# Side-chain requirements of an antibody interface with a *Pseudomonas* lysozyme inhibitor domain

Target, a C-type lysozyme inhibitor domain-containing protein from *Pseudomonas* sp. PA15(2017): MPAAALVAACMIQVGCGSAPEERFELPGAGPTEIEKSTYQCEGGTTVAVTYANRGDTSVTLLTPPDEKEVLLVRVIAASGAKYVGDRYEWWTKGDSASYTKYADEEISLQCVETK

Starting antibody Fv: VH: QVQLPESGPRLVKPSETLSLTCSVSGEIINSPFQMWTWIRQHPGKGLEWIGNIFYRGLTQYSPSLKTRLTISIDTSKNQFYLRLNSATAADTAVYYCARNSGIEEGGGLRGAAMDVWGQGTTVTVSS VL: DIVMTQSPLSLPVTPGEPASISCRSSQSLVERNGNSDLDWYLQKPGQSPQLLIYLASIRFSGVPDRFSGSGSGTYFTLKISRVEAEDVGVYYCMQDYKTPYTFGQGTKVEIK

Co-folded model of the target and the binder:
């Protein structure tokens, strides 16, 4: 009985020993709103996207095919929502989007949401 | 200038496959920013979207038709196709094809509007 | 599915007078950039539909400036400032925000 109580107390104390993490928060008023979507793209690939909005700030976390997640920031576009970062562009309108990777050869895929 | 004539049989028997062709003239099917669309209009009724296809073959289908529906494209013939299996009288309609065109601004744009329509073809499903 | 509801369904008009058609969607049509994915089409008697307005308010090329679209979110209006005889037909709103794309029931505009 004392060993089970001590283990529970130790597990609680482990959380208290963590150093504060430095965090970057999106600028803007109100809460950050999160939306997750999955897209089926040309060539049979799947792209996962997390949209985050806080006030006027809008970003996305894009997981390119077979690559690590990247952060894209929304830029001005006449229609839809265009996000850019590093060598990537993600441009959405309704259920569809285009994925573009700027590498030695440009890769461009049309994608449709699978929700 | 751009024209989208629809063609195919005007009479289809119940349980058979409804097959239509949209022939694109006045431009070549090769833009990633266009969808090619099928729409139908039942007698005395409004418009119903059937589905879209991108030039490389990616499709979006109406959920109500999805299990019977195939849309395909042949860019070498500059055509796209509608196939609707197991036809019933409820499939009697005027069928339109349309171009759903993106509007390009400042390095690409994904606007969608059906800016060019075919003349429509009447398909009757009857014994 | 997003339901599009038009009002009125029948609109008898006198040439030279204004006309107004409303369209309501069962959910917001607002894109992440703030635009609304709402289009207006006219089907004249015996013809295929033709595009009038896209993105709620932008006139398609060649459409007379007596046609105007307004609204955002879930409520939209098409206005004709002075109806002409050539404006008769069935007007449809359509959302292309989410598949399945859906049309309103249509508003039949005819000369009284």
């Amino acid at each position: 009985m004392p060993a089970a109580a001590l283990v529970a107390a130790c597990m609680i104390q482990v959380g208290c020993g963590s150093a504060p993490e430095e965090r970057f928060e999106l600028p803007g008023a109100g809460p950050t709103e999160i939306e997750k979507s999955t897209y089926q793209c040309e060539g049979g690939t799947t792209v996962a996207v997390t949209y985050a909005n806080r006030g006027d700030t809008s970003v996305t976390l894009l997981t390119p095919p077979d690559e690590k997640e990247v952060l894209l920031v929304r830029v001005i576009a006449a229609s839809g929502a265009k996000y850019v970062g590093d060598r990537y562009e993600w441009w959405t309108k309704g259920d569809s989007a285009s994925y573009t990777k700027y590498a030695d050869e440009e890769i461009s895929l049309q994608c449709v949401e699978t929700k | 200038q751009v024209q989208l004539p629809e063609s195919g049989p005007r009479l289809v028997k119940p349980s058979e496959t409804l097959s239509l062709t949209c022939s694109v003239s006045g431009e070549i099917i090769n833009s990633p920013f266009q969808m090619w669309t099928w729409i139908r209009q039942h007698p005395g009724k409004g418009l119903e979207w059937i589905g879209n296809i991108f030039y490389r073959g990616l499709t979006q289908y109406s959920p109500s038709l999805k299990t019977r529906l195939t849309i395909s494209i042949d860019t070498s013939k500059n055509q796209f196709y509608l196939r609707l299996n197991s036809a019933t009288a409820a499939d009697t309609a005027v069928y339109y094809c349309a171009r759903n065109s993106g509007i390009e601004e400042g390095g690409g744009l994904r606007g969608a509007a059906m800016d060019v329509w075919g003349q429509g073809t009447t398909v009757t499903v009857s014994s | 599915d997003i339901v599009m509801t038009q009002s009125p369904l029948s609109l008898p008009v006198t040439p030279g007078e204004p006309a107004s058609i409303s369209c309501r969607s069962s959910q917001s049509l607002v894109e992440r950039n703030g635009n609304s994915d709402l289009d207006w089409y006219l089907q004249k008697p015996g013809q295929s539909p033709q595009l009038l307005i896209y993105l709620a308010s932008i006139r398609f090329s060649g459409v007379p400036d007596r046609f105007s679209g307004s609204g955002s979110g879930t409520y939209f209006t098409l206005k004709i400032s002075r109806v002409e005889a050539e404006d008769v037909g069935v007007y449809y709103c359509m959302q292309d925000y989410k598949t399945p794309y859906t049309f309103g029931q249509g508003t039949k505009v005819e000369i009284k």

The site comprised strands bearing Glu35, Glu42, Trp91, Lys93 and Gln110, with loops at residues 76–80 and 94–95. Target residues carry no prefix, while H: and L: mark the antibody's heavy and light chains, each numbered sequentially. All structures and binding outcomes were computed, not measured. Each round mutated the template, the best design up to that point, and was compared with it.

## 1. H:Arg110 and L:Arg32

Mutating H:arginine 110 to glutamate and L:arginine 32 to proline gave a far worse predicted interface, with no reliable pose. H:Arg110, in CDR-H3, had lain against Trp91 and Lys93 and hydrogen-bonded to Ser79, Ser96 and Gln110. L:Arg32, in CDR-L1, had formed a salt bridge with Glu35, touched Tyr51 and bonded through its backbone to Arg74. Either loss could have been responsible.

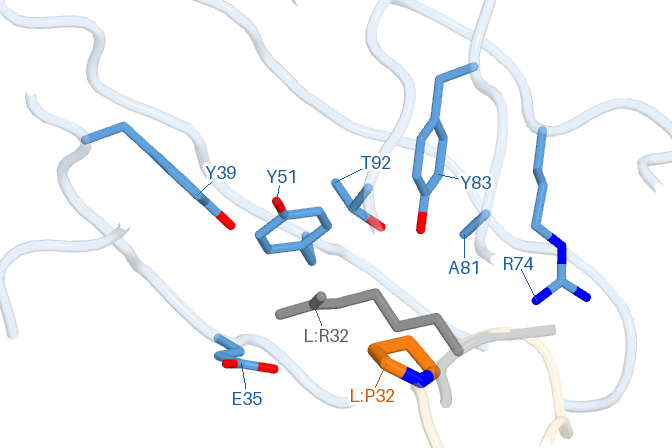
L:arginine 32 (gray) to proline (orange), overlaid on the template pose near target Glu35, Tyr51 and Arg74 (blue). The close-ups each come from a single predicted structure, whose polar contacts are dashed; some don't hold up in repeat predictions, and the text doesn't count them.

## 2. H:Phe54 and L:Arg32

The variant with H:phenylalanine 54 to tyrosine and L:arginine 32 to proline was predicted to lose much affinity and could not be placed confidently. H:Phe54, in CDR-H2, had rested on Gln110. Tyrosine adds only a hydroxyl, whereas proline removes a charge and constrains the backbone, making it the likelier cause.

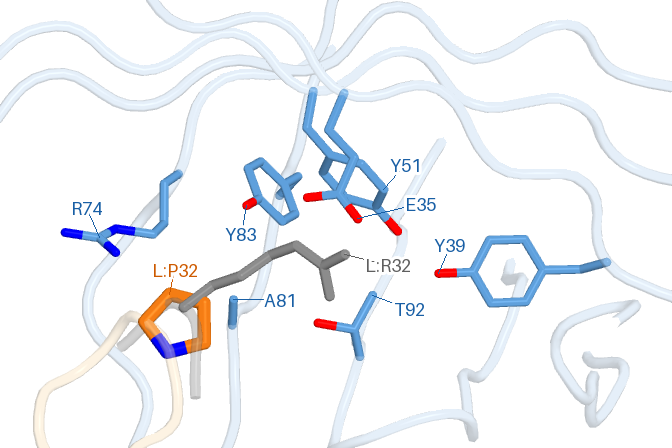
L:arginine 32 to proline, with Glu35, Tyr51 and Arg74.

## 3. H:Leu58 and L:Arg32

Changing H:leucine 58 to phenylalanine and L:arginine 32 to tyrosine made modelled binding far weaker, leaving the pose uncertain. H:Leu58, in CDR-H2, had nestled against Glu42, Gln110, Cys111 and Val112, where a ring may have been too bulky. Tyrosine also could not retain the salt bridge to Glu35.

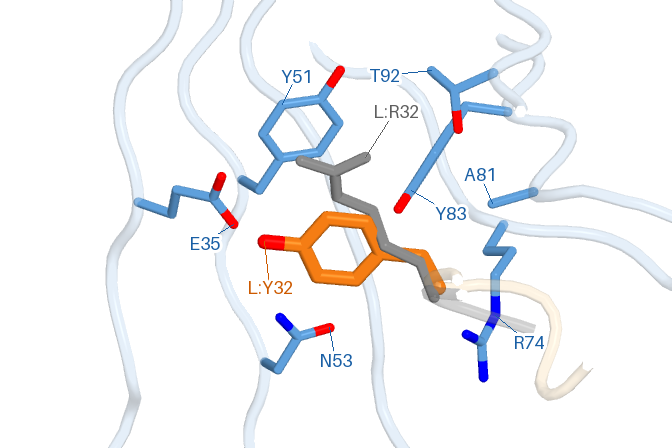
L:arginine 32 to tyrosine, overlaid on the template pose beside Glu35 and Tyr51.

## 4. H:Arg110 and L:Glu31

H:arginine 110 to glutamate with L:glutamate 31 to aspartate was judged highly detrimental in the prediction, and no dependable pose emerged. L:Glu31 had paired with Lys93 and bonded to the Gly94 backbone, both possibly beyond aspartate's shorter reach. Glutamate at H:110 again removed a long cationic side chain from beside Trp91.

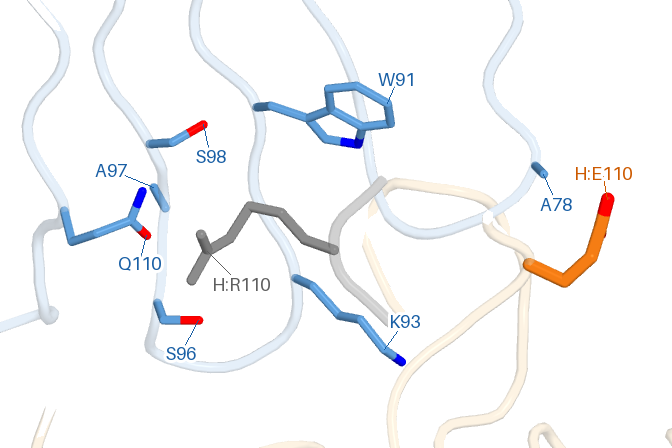
H:arginine 110 to glutamate, overlaid on the template pose near Trp91, Ser96 and Gln110.

## 5. L:Glu31 and L:Arg32

Combining L:glutamate 31 to aspartate with L:arginine 32 to proline produced a much poorer computed interface, again without a credible pose. Mutations confined to CDR-L1 thus sufficed, perhaps because they endangered the salt bridges to Lys93 and Glu35 together.

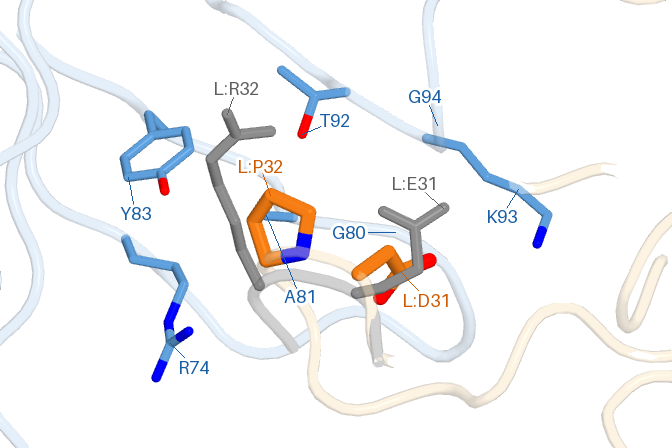
L:glutamate 31 to aspartate and L:arginine 32 to proline, overlaid on the template pose near Arg74, Lys93 and Gly94.

## 6. H:Gly108 and H:Ala112

With H:glycine 108 to arginine and H:alanine 112 to valine, both in CDR-H3, the antibody was expected to lose affinity. Valine turned a glancing contact with Lys93 into packing, and H:Phe33 reached Ser98. Arginine found no lasting partner, whereas glycine had brushed Trp91. The contacts did not explain the decline, although the loop may have needed glycine's flexibility.

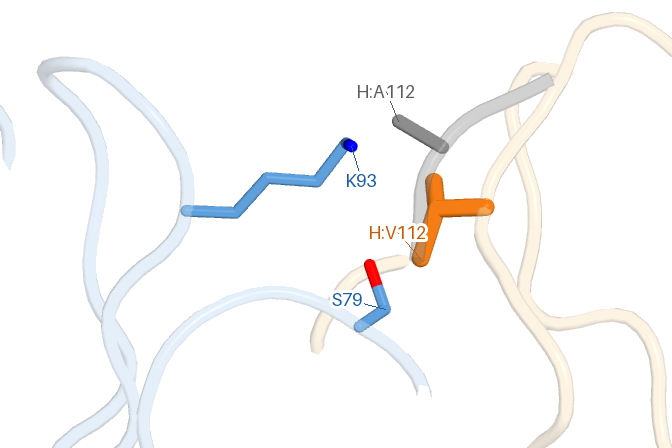
H:alanine 112 to valine near Ser79 and Lys93, with the template overlaid on the new pose.

## 7. H:Pro32 and L:Glu31

H:proline 32 to leucine and L:glutamate 31 to glutamine greatly weakened predicted binding, and the placement became unreliable. H:Pro32 had contacted Gln110 and may have stiffened CDR-H1. Glutamine kept glutamate's length but lacked the charge that complemented Lys93.

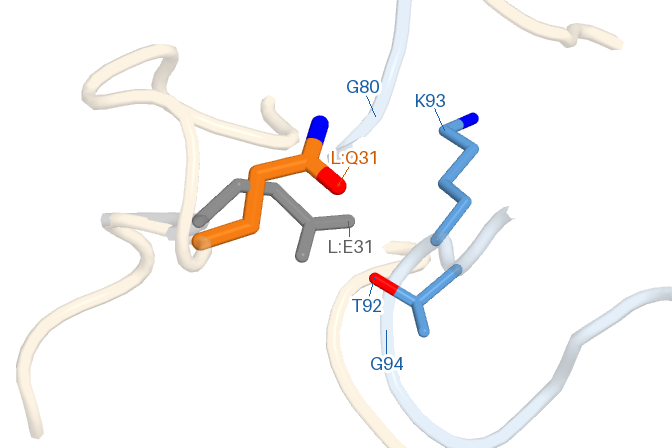
L:glutamate 31 to glutamine, with Gly80, Lys93 and Gly94.

## 8. H:Leu58 and H:Gly106

The computed verdict on H:leucine 58 to arginine with H:glycine 106 to asparagine was strongly unfavorable, with no trustworthy pose. H:Gly106, in CDR-H3, had made no persistent contact. Arginine, like phenylalanine earlier, may have fitted poorly where leucine met Cys111 and Val112, despite the nearby acidic Glu42.

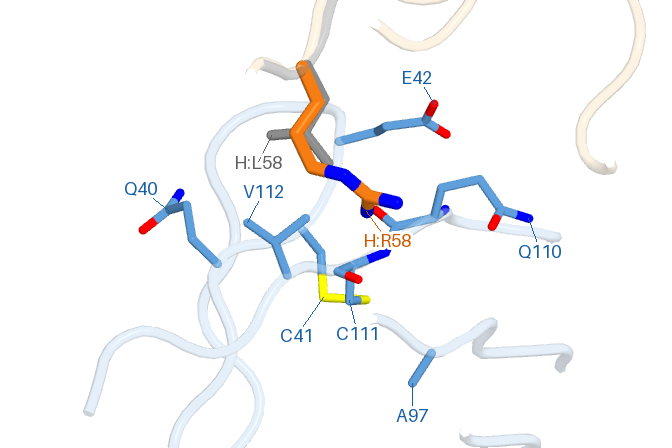
H:leucine 58 to arginine, overlaid on the template pose near Glu42, Cys111 and Val112.

## 9. H:Asn30 and H:Ala112

Mutating H:asparagine 30 to arginine and H:alanine 112 to isoleucine gave a better predicted interface, and this variant became the template. Neither residue at H:30, in CDR-H1, held a steady contact. Isoleucine packed against Lys93, whose hydrocarbon stem suits a nonpolar neighbor. Valine had done likewise in a poorer variant, so this contact alone did not ensure a gain.

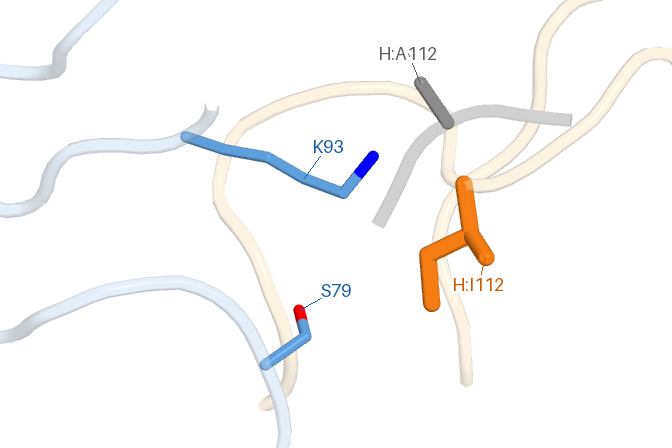
H:alanine 112 to isoleucine, with Ser79 and Lys93.

## 10. H:Ser31 and H:Phe33

The variant with H:serine 31 to alanine and H:phenylalanine 33 to leucine was predicted to gain affinity and was carried forward. Neither original CDR-H1 residue had engaged the target consistently. Alanine grazed Gln110, while leucine settled against Trp91, Ser96, Ala97 and Ser98 and bonded through its backbone to Gln110, suggesting that a smaller, branched side chain fitted this surface better. H:Pro32 also reached Trp91, H:Gln60 bonded to Ser96, and H:Leu109 moved from Trp91 to Ile76.

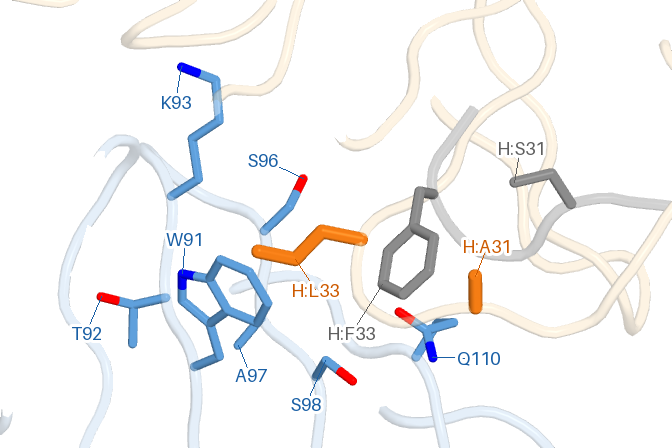
H:serine 31 to alanine and H:phenylalanine 33 to leucine, with Trp91, Ser98 and Gln110.

## 11. H:Arg30 and H:Tyr55

Returning H:arginine 30 to asparagine while changing H:tyrosine 55 to leucine made modelled binding weaker. Their marginal contacts, with Ser108 and Glu42 respectively, disappeared. Although H:Arg56 gained a bond to Ser108 and H:Glu104 met Ala78, H:Pro32 left Trp91 and H:Leu33 lost Ser96 and Ala97. These peripheral residues may therefore have helped seat CDR-H1.

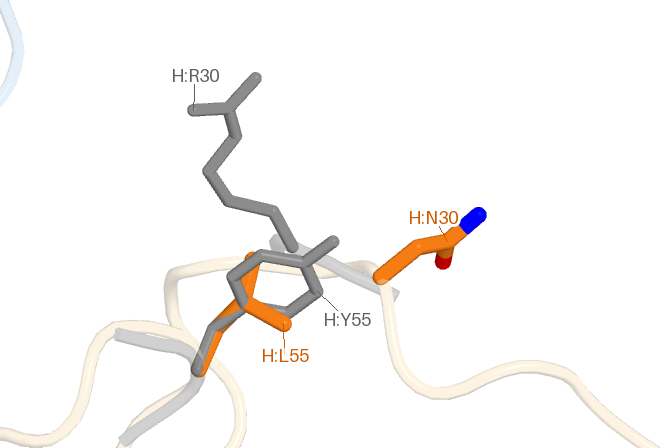
H:arginine 30 to asparagine and H:tyrosine 55 to leucine, with the template overlaid on the new pose and no target residue close enough to draw.

## 12. H:Ile112 and L:Arg32

H:isoleucine 112 to leucine with L:arginine 32 to glutamate was computed to be severely detrimental, leaving no convincing pose. H:Ile112 had contacted Ser79 and Lys93, and leucine's different branching may have disturbed that fit. Glutamate at L:32 would have faced Glu35, plausibly replacing attraction with repulsion.

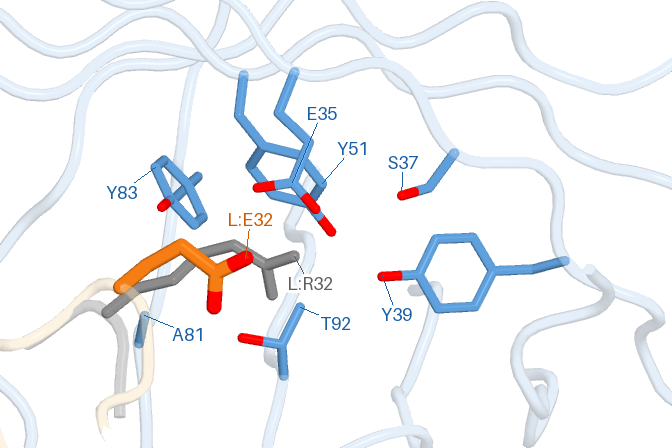
L:arginine 32 to glutamate, with Glu35, Tyr39 and Tyr51.

## 13. L:Arg32 and L:Leu55

L:arginine 32 to tryptophan and L:leucine 55 to isoleucine yielded a worse predicted interface. Tryptophan lay against Glu35, Tyr51 and Asn53 but gave up the salt bridge. Isoleucine, in CDR-L2, kept Ala78 but lost Ser79, and L:Asn33 lost Ala81. The larger ring apparently did not compensate for these losses.

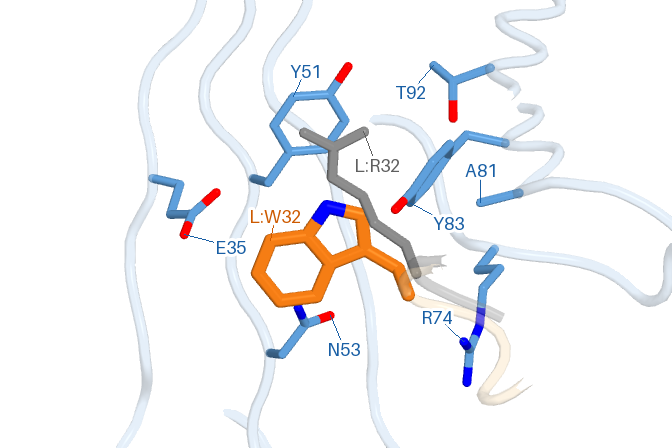
L:arginine 32 to tryptophan, with Glu35, Tyr51 and Asn53.

## 14. H:Glu105 and H:Gly106

With H:glutamate 105 to leucine and H:glycine 106 to glutamate, the antibody was expected to gain affinity, and it replaced the template. Neither CDR-H3 position had made a stable contact, and afterwards only leucine lightly touched Ala78. So small a change left the gain unexplained, though the loop's preferred shape may have shifted.

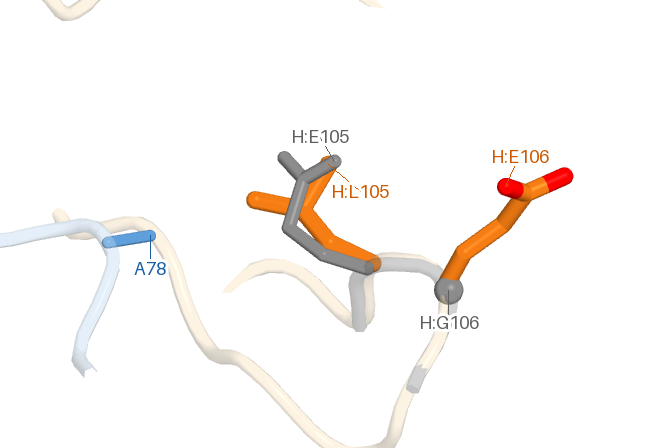
H:glutamate 105 to leucine and H:glycine 106 to glutamate, with Ala78.

## 15. H:Leu109 and L:Glu31

H:leucine 109 to methionine and L:glutamate 31 to arginine weakened predicted binding. Methionine preserved the contacts with Ile76 and Ala77. Arginine formed salt bridges with Glu35 and Glu113 but abandoned Gly80, Lys93 and Gly94, while L:Asn33 lost its bonds to the Ala78 and Gly80 backbones. The new ion pairs seemingly cost CDR-L1 its close fit.

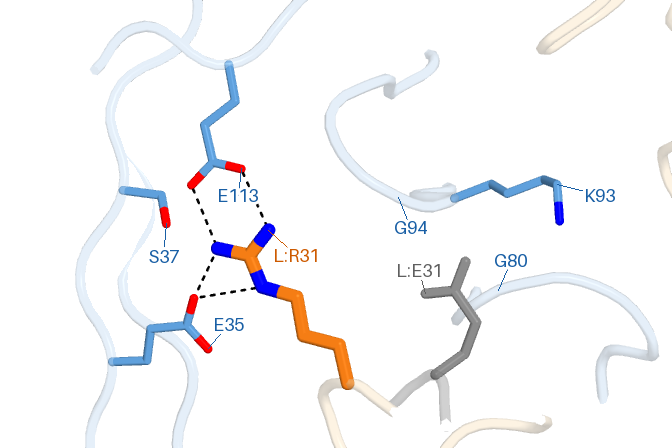
L:glutamate 31 to arginine, with Glu35, Lys93 and Glu113.

## 16. H:Leu109 and L:Asn33

The prediction rated H:leucine 109 to phenylalanine with L:asparagine 33 to serine as very harmful. Phenylalanine left Ile76 and Ala77 and only skimmed Trp91. Serine still touched Gly80 and Ala81 but lost asparagine's hydrogen bonds to the backbone of Ala77, Ala78 and Gly80. Both mutations probably loosened the hold on this loop, despite a new bond from L:Glu31 to Gly80.

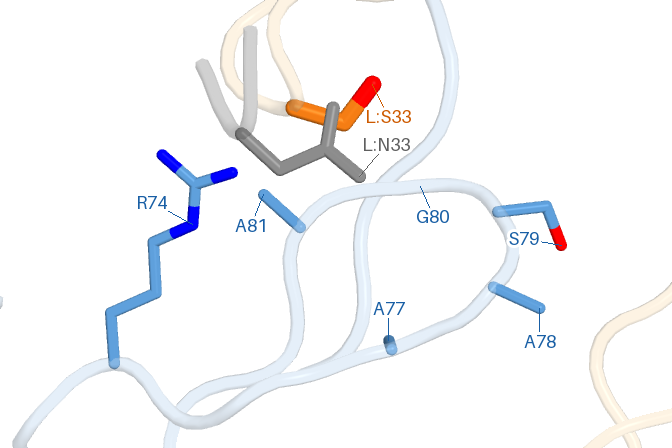
L:asparagine 33 to serine, with Ala77, Ala78 and Gly80.

## 17. H:Leu33 and H:Arg56

H:leucine 33 to glycine and H:arginine 56 to glutamine gave a far worse computed interface. Glycine lost the packing against Trp91 and Ser96–Ser98 and scarcely reached Gln110. Glutamine, in CDR-H2, still hydrogen-bonded to Glu42 but could not form arginine's salt bridge. H:Pro32, H:Gln60 and H:Leu109 also lost the contacts gained in round 10, suggesting that the packing was interdependent.

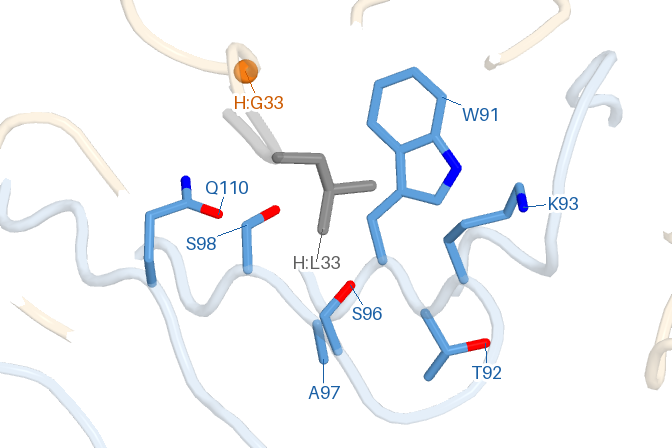
H:leucine 33 to glycine, with Trp91, Ser96, Ala97 and Ser98.

## The final design and the target's preferences

The best design came from round 14 and carried H:Arg30, H:Ala31, H:Leu33, H:Leu105, H:Glu106 and H:Ile112. Its interface was confidently modelled, and its predicted binding was far better than that of the starting antibody.

Final sequence: VH: QVQLPESGPRLVKPSETLSLTCSVSGEIIRAPLQMWTWIRQHPGKGLEWIGNIFYRGLTQYSPSLKTRLTISIDTSKNQFYLRLNSATAADTAVYYCARNSGIELEGGLRGIAMDVWGQGTTVTVSS VL: DIVMTQSPLSLPVTPGEPASISCRSSQSLVERNGNSDLDWYLQKPGQSPQLLIYLASIRFSGVPDRFSGSGSGTYFTLKISRVEAEDVGVYYCMQDYKTPYTFGQGTKVEIK

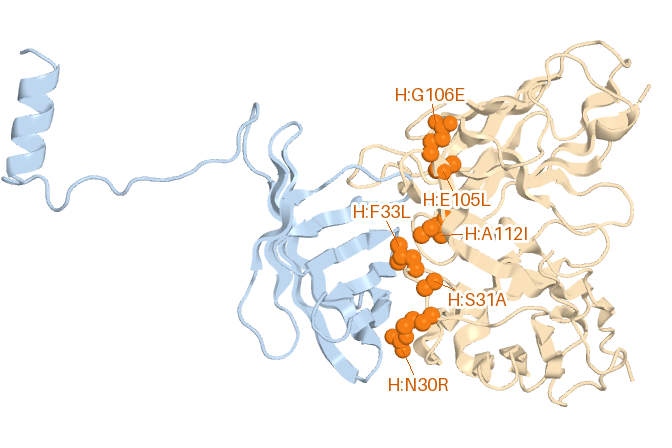
The final complex, with the target pale blue, the antibody pale orange and the mutated side chains as orange spheres.

Because mutations came in pairs, individual preferences remained inferences. The predictions favored aliphatic side chains at H:33 against Trp91 and Ser96–Ser98, H:58 against Cys111 and Val112, H:109 against Ile76 and Ala77, and H:112 against Trp91 and Lys93. H:Pro32 and H:Arg110 added further packing on Trp91.

Around this core they favored complementary charges: L:Arg32 for Glu35, H:Arg56 for Glu42, L:Lys98 for Glu113, and L:Asp37 and L:Asp96 for Lys93, with L:Glu31 alongside. The Ala77–Gly80 loop, which offers mostly backbone, was best met by hydrogen-bonding amides such as L:Asn33 and L:Asn35.

The predictions disfavored every variant that replaced L:Glu31 or L:Arg32. They also argued against glutamate at H:110, bulkier residues at H:58, a ring at H:109, and trimming the side chains at H:33 or L:33.